Student: The target is an EF-hand domain-containing protein from Glomeraceae: MSLNNNNISNDDENFLKDFLKDFYRQIIKIENYKKIENILIDWIKDYFIIKEKNSLMILQLMENHEEKENWFSSLIGFFYEFDIDDNNIMDKNKSLNFYLLSINNYKDKKLNSMYQLLNIIISKYLLSFYYYKDIISL

The starting antibody Fv, numbered sequentially along each chain, is: VH: QVQLQESGGGLVNLGGSMTLSCVASGFDFEFYSMSWVRQTPEKTLELVAAIRARRGKKYYPDTLKGRVTISRDNAKKTLYLQMSSLNFEDTALYYCARATNGNHLLTYWGQGTTVTVSS VL: DIELTQSPPSLPVSLGDQVSISCRSSQSLVNSRGNNLLHWYLQKPGQSPKLVIYKASKLYSGVPDRFSGSGSGTDFTLKISRVAAEDLGLYFCSQYLQYPTTFGSGTKLEIK

Folding the sequences together gives this model.
Amino acid sequence: MSLNNNNISNDDENFLKDFLKDFYRQIIKIENYKKIENILIDWIKDYFIIKEKNSLMILQLMENHEEKENWFSSLIGFFYEFDIDDNNIMDKNKSLNFYLLSINNYKDKKLNSMYQLLNIIISKYLLSFYYYKDIISL
Amino acid sequence: QVQLQESGGGLVNLGGSMTLSCVASGFDFEFYSMSWVRQTPEKTLELVAAIRARRGKKYYPDTLKGRVTISRDNAKKTLYLQMSSLNFEDTALYYCARATNGNHLLTYWGQGTTVTVSS
Amino acid sequence: DIELTQSPPSLPVSLGDQVSISCRSSQSLVNSRGNNLLHWYLQKPGQSPKLVIYKASKLYSGVPDRFSGSGSGTDFTLKISRVAAEDLGLYFCSQYLQYPTTFGSGTKLEIK
């Protein structure tokens, strides 16, 4: 897909929605909370290998999506917290801001899709773990 | 359909130079790390060069550094390999390959272009 | 550079045989997350290499389940439970723990 992305294909749209749902499903399956981040990072890498997707392209698709803040801010934040495929994009401050976006945008607004709900749940989950790491790293 | 088509191989004199090209189609070329891998007549595989996505960082094995240059033209969806000071050990089938996860796995390989160094 | 030593270099078989191919690394291929970054490729006659197994034991998409991979650290094995004609060719192990990516010397799987 071109960087002049005038049209996001239905296949790309469906992939992003499935990715969000499947990421959430992975979160609820995790039993070893001490390795949560490593499990999720490795799962994304395997998911993209099997689905034949490029992580930088998927990040750009999410960032250019009209619902990026309401549906995908959790995943965008996760990509910036971790450099999944050595793209040299790690930015912990940007990651924090993206996790907070879905939470802050919701407070005075009604939910209007399942994807917004999933995004908020995932953002809260990842944000709580983000703060845990900051405490430990002191 | 992901396709990688190498060209520019052939017979070259000892000490000479040549440029290989790889034209990509069926995917958004600029988002993918690309590599050149060669296969010797003994069937040994060796990384020649790699380049990250977009205007990405270039990587070379120490043994080839200084005589090999990888580059990409994202507008033309073309990967290049420039080689100089060619010796007999450079005789090989040169593959263009695309990584699926940044520069992690080489999941798509072209058909290759043969370089033969002669005196 | 990380050296990968494959054995045997040639493996004559009959169709239906169970076979094993070995790859030994000069250093551990375990990354900081505990993954073994060893991959297996098959190059069929007249074709370019294709990925079979990644991260030592994971089957790539479309690869039959008669293929399996095992091992950890420095010692790795590819197994084929019932060799089919389409499994014949050159097998390479490869590592991506550090640059440059390196390959094993290859194992040729061929009919007796």
């Amino acid at each position: 897909m071109s960087l002049n992305n005038n049209n996001i294909s239905n296949d790309d749209e469906n992939f992003l929605k499935d990715f969000l749902k499947d990421f959430y499903r992975q979160i609820i399956k995790i039993e070893n909370y001490k390795k949560i981040e490593n499990i999720l990072i490795d799962w994304i890498k395997d998911y993209f290998i099997i689905k034949e997707k490029n992580s930088l392209m998927i990040l750009q698709l999410m960032e250019n999506h009209e619902e990026k803040e309401n549906w995908f801010s959790s995943l965008i934040g996760f990509f910036y917290e971790f450099d999944i495929d050595d793209n040299n994009i790690m930015d912990k401050n940007k990651s924090l801001n993206f996790y907070l976006l879905s939470i802050n945008n919701y407070k005075d607004k009604k939910l209007n899709s399942m994807y917004q709900l999933l995004n908020i749940i995932i953002s809260k989950y990842l944000l709580s773990f983000y703060y845990y790491k900051d405490i430990i790293s002191l | 359909q992901v396709q990688l088509q190498e060209s520019g191989g052939g017979l070259v004199n000892l000490g000479g130079s040549m440029t290989l090209s790889c034209v990509a189609s069926g995917f958004d070329f600029e988002f993918y790390s690309m590599s050149w891998v060669r296969q010797t007549p003994e069937k040994t595989l060796e990384l020649v060069a790699a380049i990250r996505a977009r205007r990405g960082k270039k990587y070379y094995p120490d043994t080839l550094k200084g005589r090999v240059t990888i580059s990409r033209d994202n507008a033309k969806k073309t990967l290049y390999l420039q080689m100089s000071s060619l010796n007999f050990e450079d005789t090989a089938l040169y593959y263009c390959a695309r990584a699926t996860n940044g520069n992690h796995l080489l999941t798509y390989w072209g058909q290759g272009t043969t370089v033969t160094v002669s005196s | 550079d990380i050296e990968l030593t494959q054995s045997p270099p040639s493996l004559p078989v009959s169709l239906g045989d169970q076979v094993s191919i070995s790859c030994r690394s000069s250093q551990s291929l375990v990354n900081s997350r505990g993954n073994n970054l060893l991959h297996w490729y098959l190059q069929k006659p007249g074709q370019s290499p294709k990925l079979v197994i990644y991260k030592a034991s994971k089957l790539y998409s479309g690869v039959p389940d008669r293929f399996s991979g095992s091992g950890s650290g420095t010692d790795f094995t590819l197994k084929i439970s019932r060799v089919a004609a389409e499994d014949l060719g050159l097998y390479f192990c490869s590592q991506y723990l550090q640059y440059p990516t390196t390959f094993g010397s290859g194992t040729k799987l061929e009919i007796k």

Tutor: All structures and effects on binding here are computed predictions, untested by experiment.

Student: What happens with VH R54I, G102H and N103Y?

Tutor: This mutant ranks far better and becomes the current lead. In CDR-H3, G102 and N103 only graze the target around D85. Now VH H102 rests against target K45 and hydrogen-bonds to the I84 backbone, while VH Y103 covers target K45 and I49. The rings plausibly bury the nonpolar parts of these helix side chains. VH position 54, in CDR-H2, makes little contact either way, though no change is isolated.

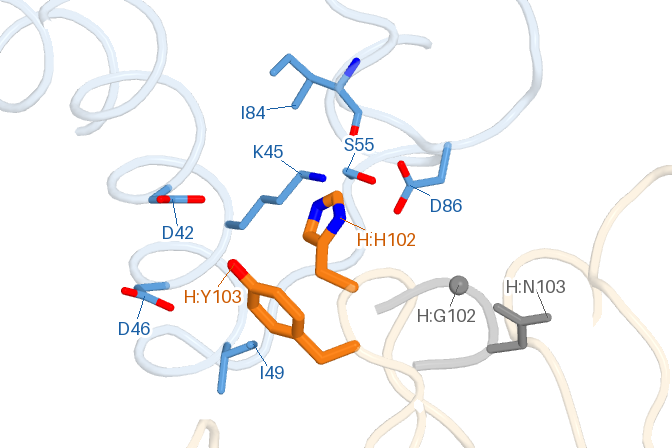
VH G102H and N103Y near target K45, I49 and I84, with old side chains gray and overlaid on the new pose, new ones orange and target residues blue. Only one of the repeated predictions is pictured each time, with dashes for its possible hydrogen bonds; some don't hold up in repeat predictions, and the text doesn't count them.

Student: What about VH D28S and Y108E with VL R33H and K55S?

Tutor: The ranking is about the same, so the lead stays. In CDR-L1, H33 trades arginine's salt bridge with target D42 for hydrogen bonds to N38 and D42. VH S28 still touches target M57, but VH position 108 loses its hydrogen bond to target E52, and VL position 55 its salt bridge to target D46. Gains and losses may cancel.

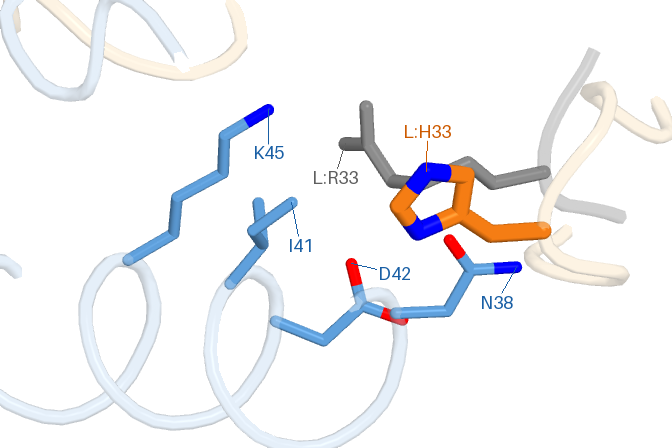
VL R33H beside target N38, I41, D42 and K45.

Student: And VH N101F, H102D and Y103Q?

Tutor: That ranks far worse, with no reliable binding pose predicted. The changes replace VH N101, which hydrogen-bonds to target N54, and both rings lying against target K45. Losing that fit is a plausible cause, but the blame cannot be divided.

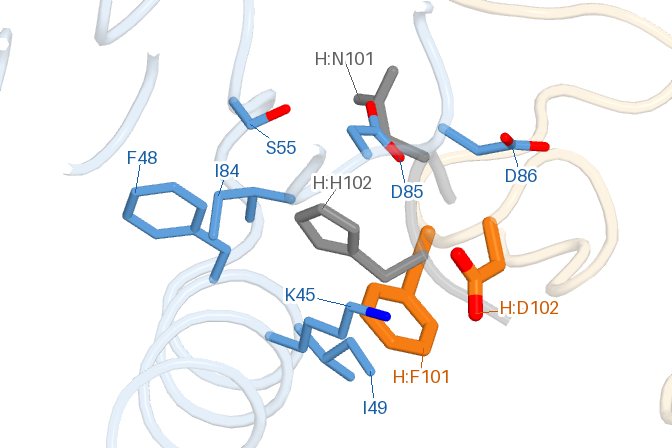
VH H102D and N101F with target K45, I49, I84 and D85.

Student: How does VH L105R fare alone?

Tutor: Far worse, and the model cannot place the antibody with confidence. This CDR-H3 leucine lies against target I49. Arginine probably brings charge to a spot that needs a hydrophobic partner.

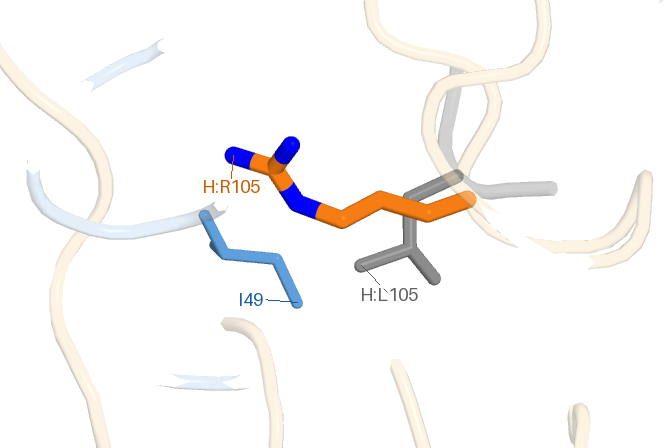
VH L105R and target I49.

Student: Suppose we combine VH F31M, Y32K and Y108P with VL K55I.

Tutor: The mutant ranks far worse and has no dependable pose. In the lead, CDR-H1 residues F31 and Y32 meet target N54, with F31 also covering L56, M57 and Q60. Those rings go, along with the side chains that bond to target E52 and D46. Any of these losses could matter.

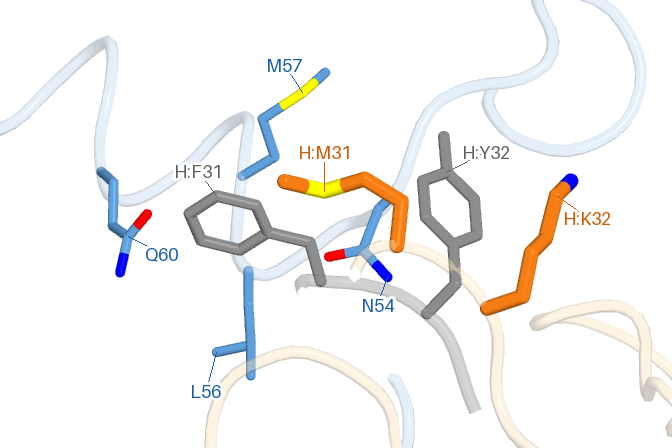
VH F31M and Y32K with target N54, L56, M57 and Q60.

Student: What does VH N101W do by itself?

Tutor: It ranks far worse, leaving the binding pose uncertain. Asparagine here hydrogen-bonds to target N54. Tryptophan is probably too bulky for that polar site.

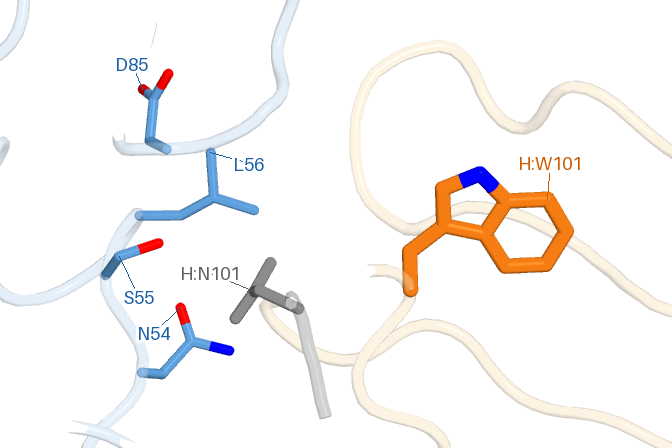
VH N101W laid onto the lead's pose, near target N54, S55, L56 and D85.

Student: And VL R33H by itself?

Tutor: This one ranks better and is carried forward. Arginine forms a salt bridge with target D42 but sits close to the positive K45. Histidine hydrogen-bonds to D42 and nestles against target N38 and I41. Being mostly neutral, it probably eases the repulsion. Elsewhere, VH R52 gains a salt bridge with target D86. The earlier tie suggests that the accompanying changes collectively offset this benefit.

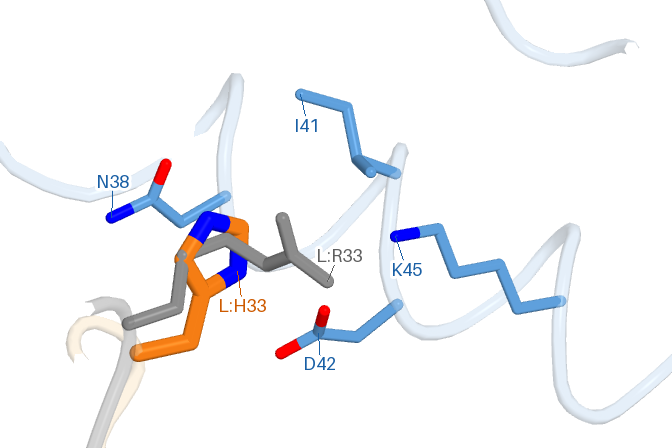
VL R33H with target N38, I41, D42 and K45.

Student: What comes of VH D28T, F31D and N101R with VL Y54L?

Tutor: It ranks far worse, and no trustworthy pose emerges. Aspartate replaces the VH ring covering target L56 and M57, arginine replaces target N54's compact partner, and the VL framework loses a tyrosine lying on target I49 and I50. Charge beside a hydrophobic patch could be costly, but its effect is not isolated.

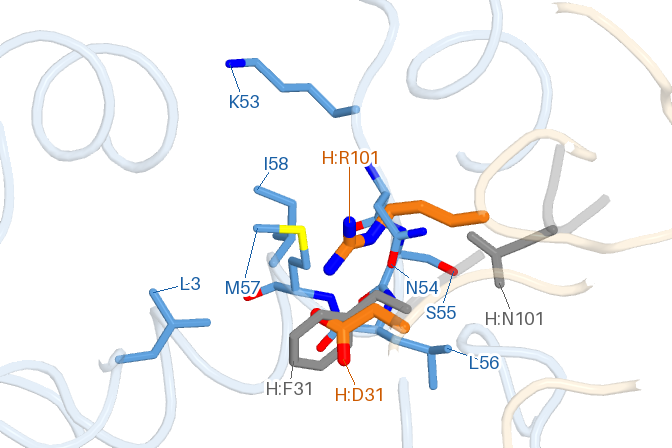
VH F31D and N101R laid onto the lead's pose, near target N54, S55, L56 and M57.

Student: How about VH N101I with VL H33Y and S61P?

Tutor: That ranks worse. VH I101 touches target L56 and D85, VL Y33 touches target N38 and D42, and VL P61 touches target I50. Yet each gives up a hydrogen bond, to N54, D42 and the I50 backbone respectively. The salt bridge to target D86 also disappears. Simple contact seems a poor substitute for these polar links.

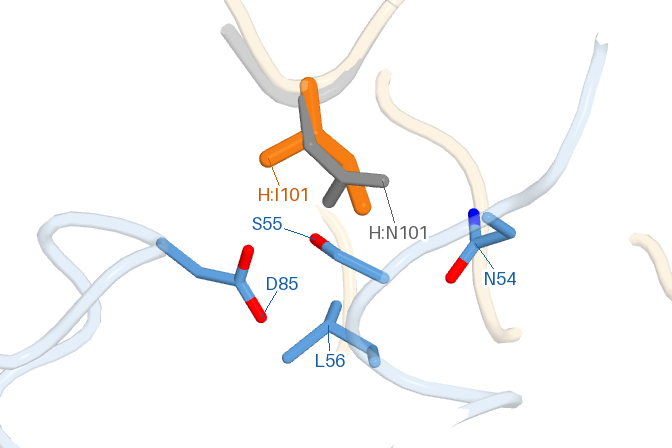
VH N101I beside target N54, S55, L56 and D85.

Student: What if we make VH R52K and N101D with VL H33R and Y60F?

Tutor: The result ranks far worse. VH K52 keeps the salt bridge to target D86 but loses the backbone hydrogen bond. VH D101 switches from target N54 to the side chain and backbone of S55. VL F60 still meets target I49, while VL R33 puts positive charge back near target K45. That repulsion may contribute, but the contacts hardly explain so large a drop.

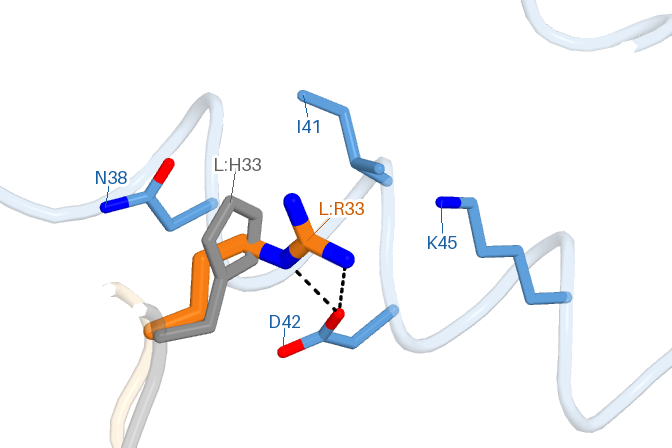
VL H33R with target N38, I41, D42 and K45.

Student: And VH D28S, F31Y and L105F with VL K58Y?

Tutor: This ranks worse. The three VH replacements keep their predecessors' contacts, but VL Y58, in CDR-L2, loses lysine's salt bridge to target D46. Hydrogen bonds from VH H102 to target I84 and from VH Y108 to target E52 vanish too. These polar losses may account for the decline.

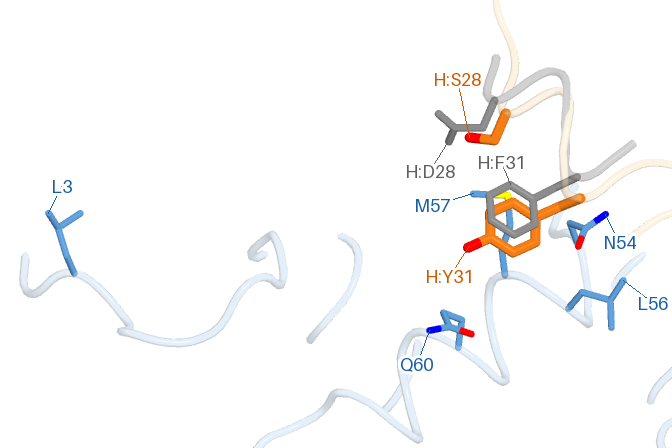
VH F31Y and D28S near target N54, L56, M57 and Q60.

Student: Where do VH F31L and Y32A with VL Y54L and S61A land?

Tutor: Far worse, without a credible pose. Smaller side chains replace the rings against target N54, L56, M57, I49 and I50, and VL position 61 loses the hydroxyl available to the I50 backbone. Both chains may lose their fit at once.

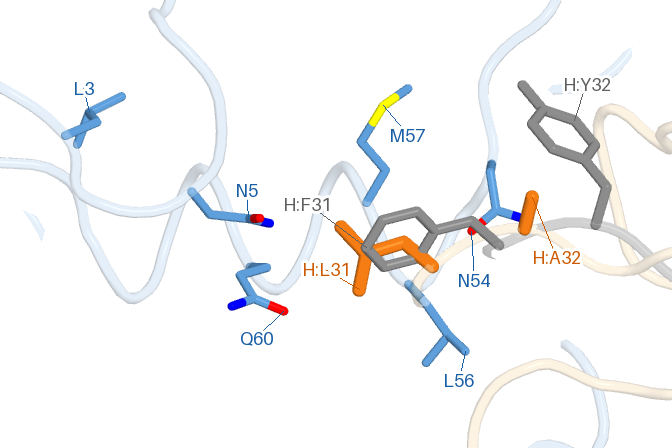
VH F31L and Y32A with target N54, L56, M57 and Q60.

Student: What about VH F31V and N101R with VL H33K and S61A?

Tutor: It ranks far worse. VH V31 keeps its backbone hydrogen bond to target N54 but no longer covers L56 and M57. VH R101 leaves N54 for the backbone of target D85 and D86. VL K33 sits near target K45 without engaging D42, and VL A61 loses the hydrogen bond to target I50. Lost hydrophobic cover and charge repulsion may both contribute.

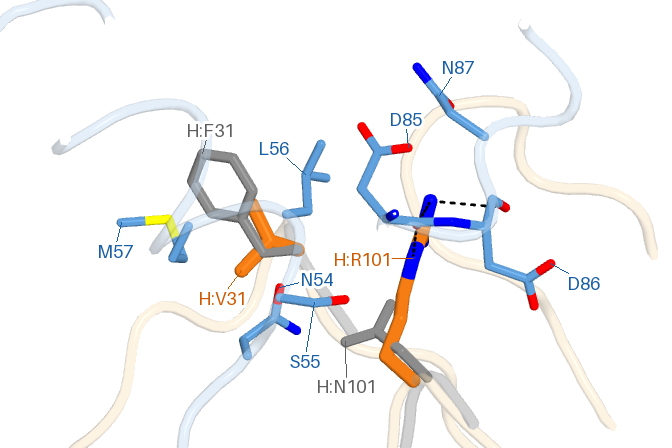
VH N101R and F31V near target N54, L56, M57, D85 and D86.

Student: How do VH R55S and N101T with VL Y54K and Y60H compare?

Tutor: They rank far worse despite new contacts. VH S55 settles against target N87 and N88, while VL K54 and H60 form a salt bridge and a hydrogen bond with target E52. However, H60 leaves target I49, VH T101 loses the bond to target N54, and VH Y108 loses its bond to E52. The new links apparently do not compensate.

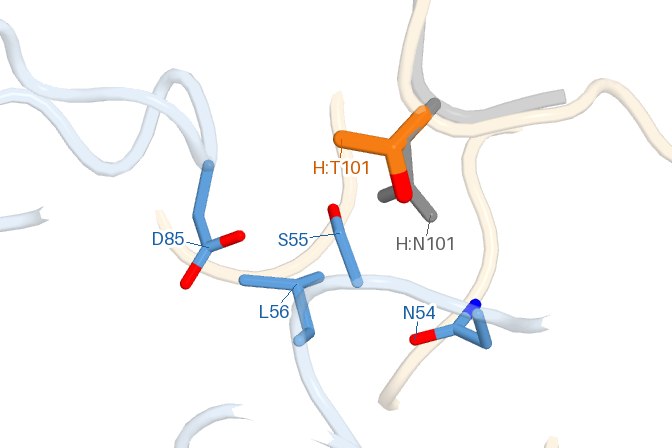
VH N101T beside target N54, S55, L56 and D85.

Student: And VH R52K and N101D with VL H33R, leaving VL Y60 intact?

Tutor: That ranks worse than the lead. Again VH K52 pairs with target D86, VH D101 bonds to target S55, and VL R33 approaches target K45. The drop is smaller than with VL Y60F included, suggesting that the tyrosine hydroxyl helps, though the contacts do not show how.

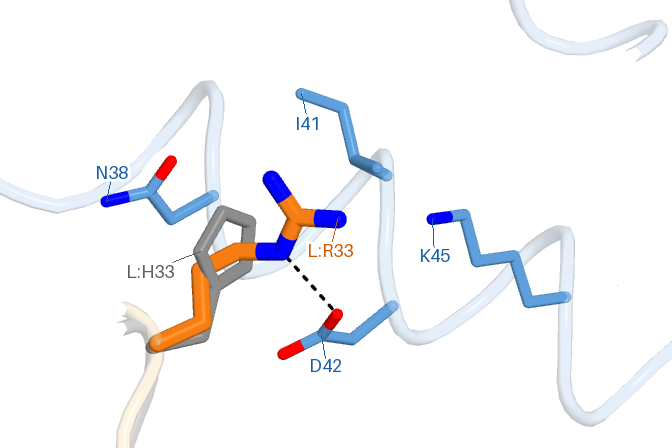
VL H33R next to target N38, I41, D42 and K45.

Student: What does VL Y60H do alone?

Tutor: It ranks worse. This CDR-L2 tyrosine rests on target I49, whereas histidine finds no stable partner, and VL Y54 also loses touch with target I50. The larger ring probably helps seat the loop against the helix.

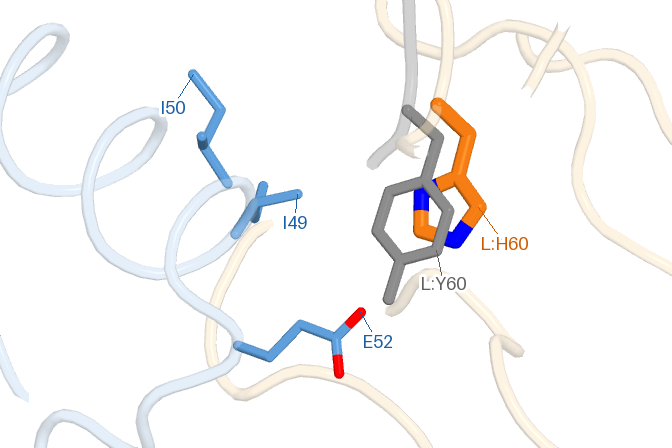
VL Y60H near target I49, I50 and E52.

Student: What about VH R52K, R55N and N101D with VL S61N?

Tutor: This mutant ranks better and becomes the lead. VH K52 holds the salt bridge to target D86, and VH D101 hydrogen-bonds to the side chain and backbone of target S55, a good match for a carboxylate. VL N61 keeps serine's bond to the target I50 backbone and adds side-on contact. VH N55, like the arginine before it, only skims the target. R52K and N101D also appear in poorer mutants, so context matters: keeping VL H33, adding VH R55N and VL S61N, or both could make the difference.

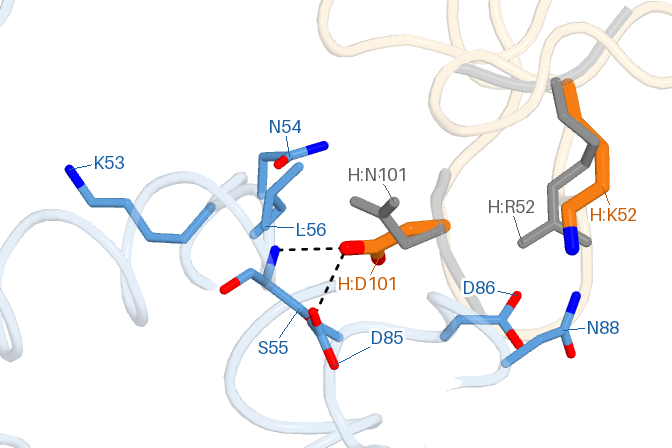
VH N101D and R52K near target N54, S55, D85 and D86.

Student: Which design is best overall?

Tutor: That one, which ranks far better than the start and has a confidently predicted interface. It carries VH R52K, R54I, R55N, N101D, G102H and N103Y, with VL R33H and S61N.

Its sequence is: VH: QVQLQESGGGLVNLGGSMTLSCVASGFDFEFYSMSWVRQTPEKTLELVAAIKAINGKKYYPDTLKGRVTISRDNAKKTLYLQMSSLNFEDTALYYCARATDHYHLLTYWGQGTTVTVSS VL: DIELTQSPPSLPVSLGDQVSISCRSSQSLVNSHGNNLLHWYLQKPGQSPKLVIYKASKLYNGVPDRFSGSGSGTDFTLKISRVAAEDLGLYFCSQYLQYPTTFGSGTKLEIK

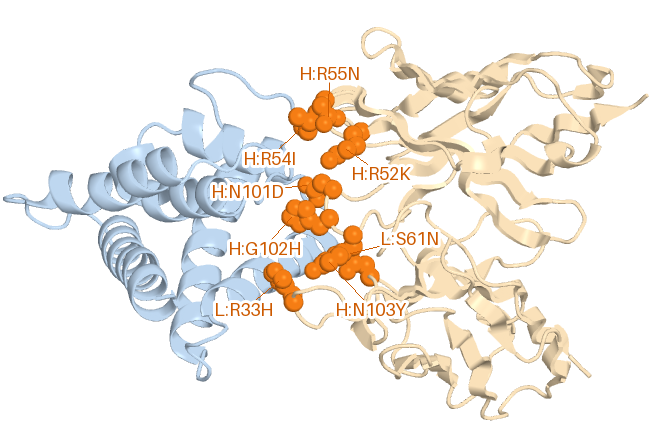
The whole final complex, with the target pale blue, the binder pale orange and side chains that differ from the start as orange spheres.

Student: So what does this target want from a binder?

Tutor: The predictions favor hydrophobic and aromatic cover over target I49, I50 and the stem of K45, supplied by VH H102, Y103 and L105 and VL Y54 and Y60. VH F31 covers a second patch at target L56 and M57, with VH Y32 beside target N54.

Around these, they favor well-placed polar partners: VL H33 and N35 for target D42, VL K55 and K58 for target D46, and VH Y108 for target E52. They also favor a positive VH residue 52 for target D86, asparagine or aspartate at VH 101 for target N54 or S55, and a hydrogen-bonding VL residue 61 for the target I50 backbone.

The clearest things to avoid, each shown by a single change, are arginine at VH 105, tryptophan at VH 101, histidine at VL 60, and arginine at VL 33 beside target K45. Removing the rings at VH 31, VH 32 or VL 54 also looks unfavorable, though that evidence comes only from combined changes.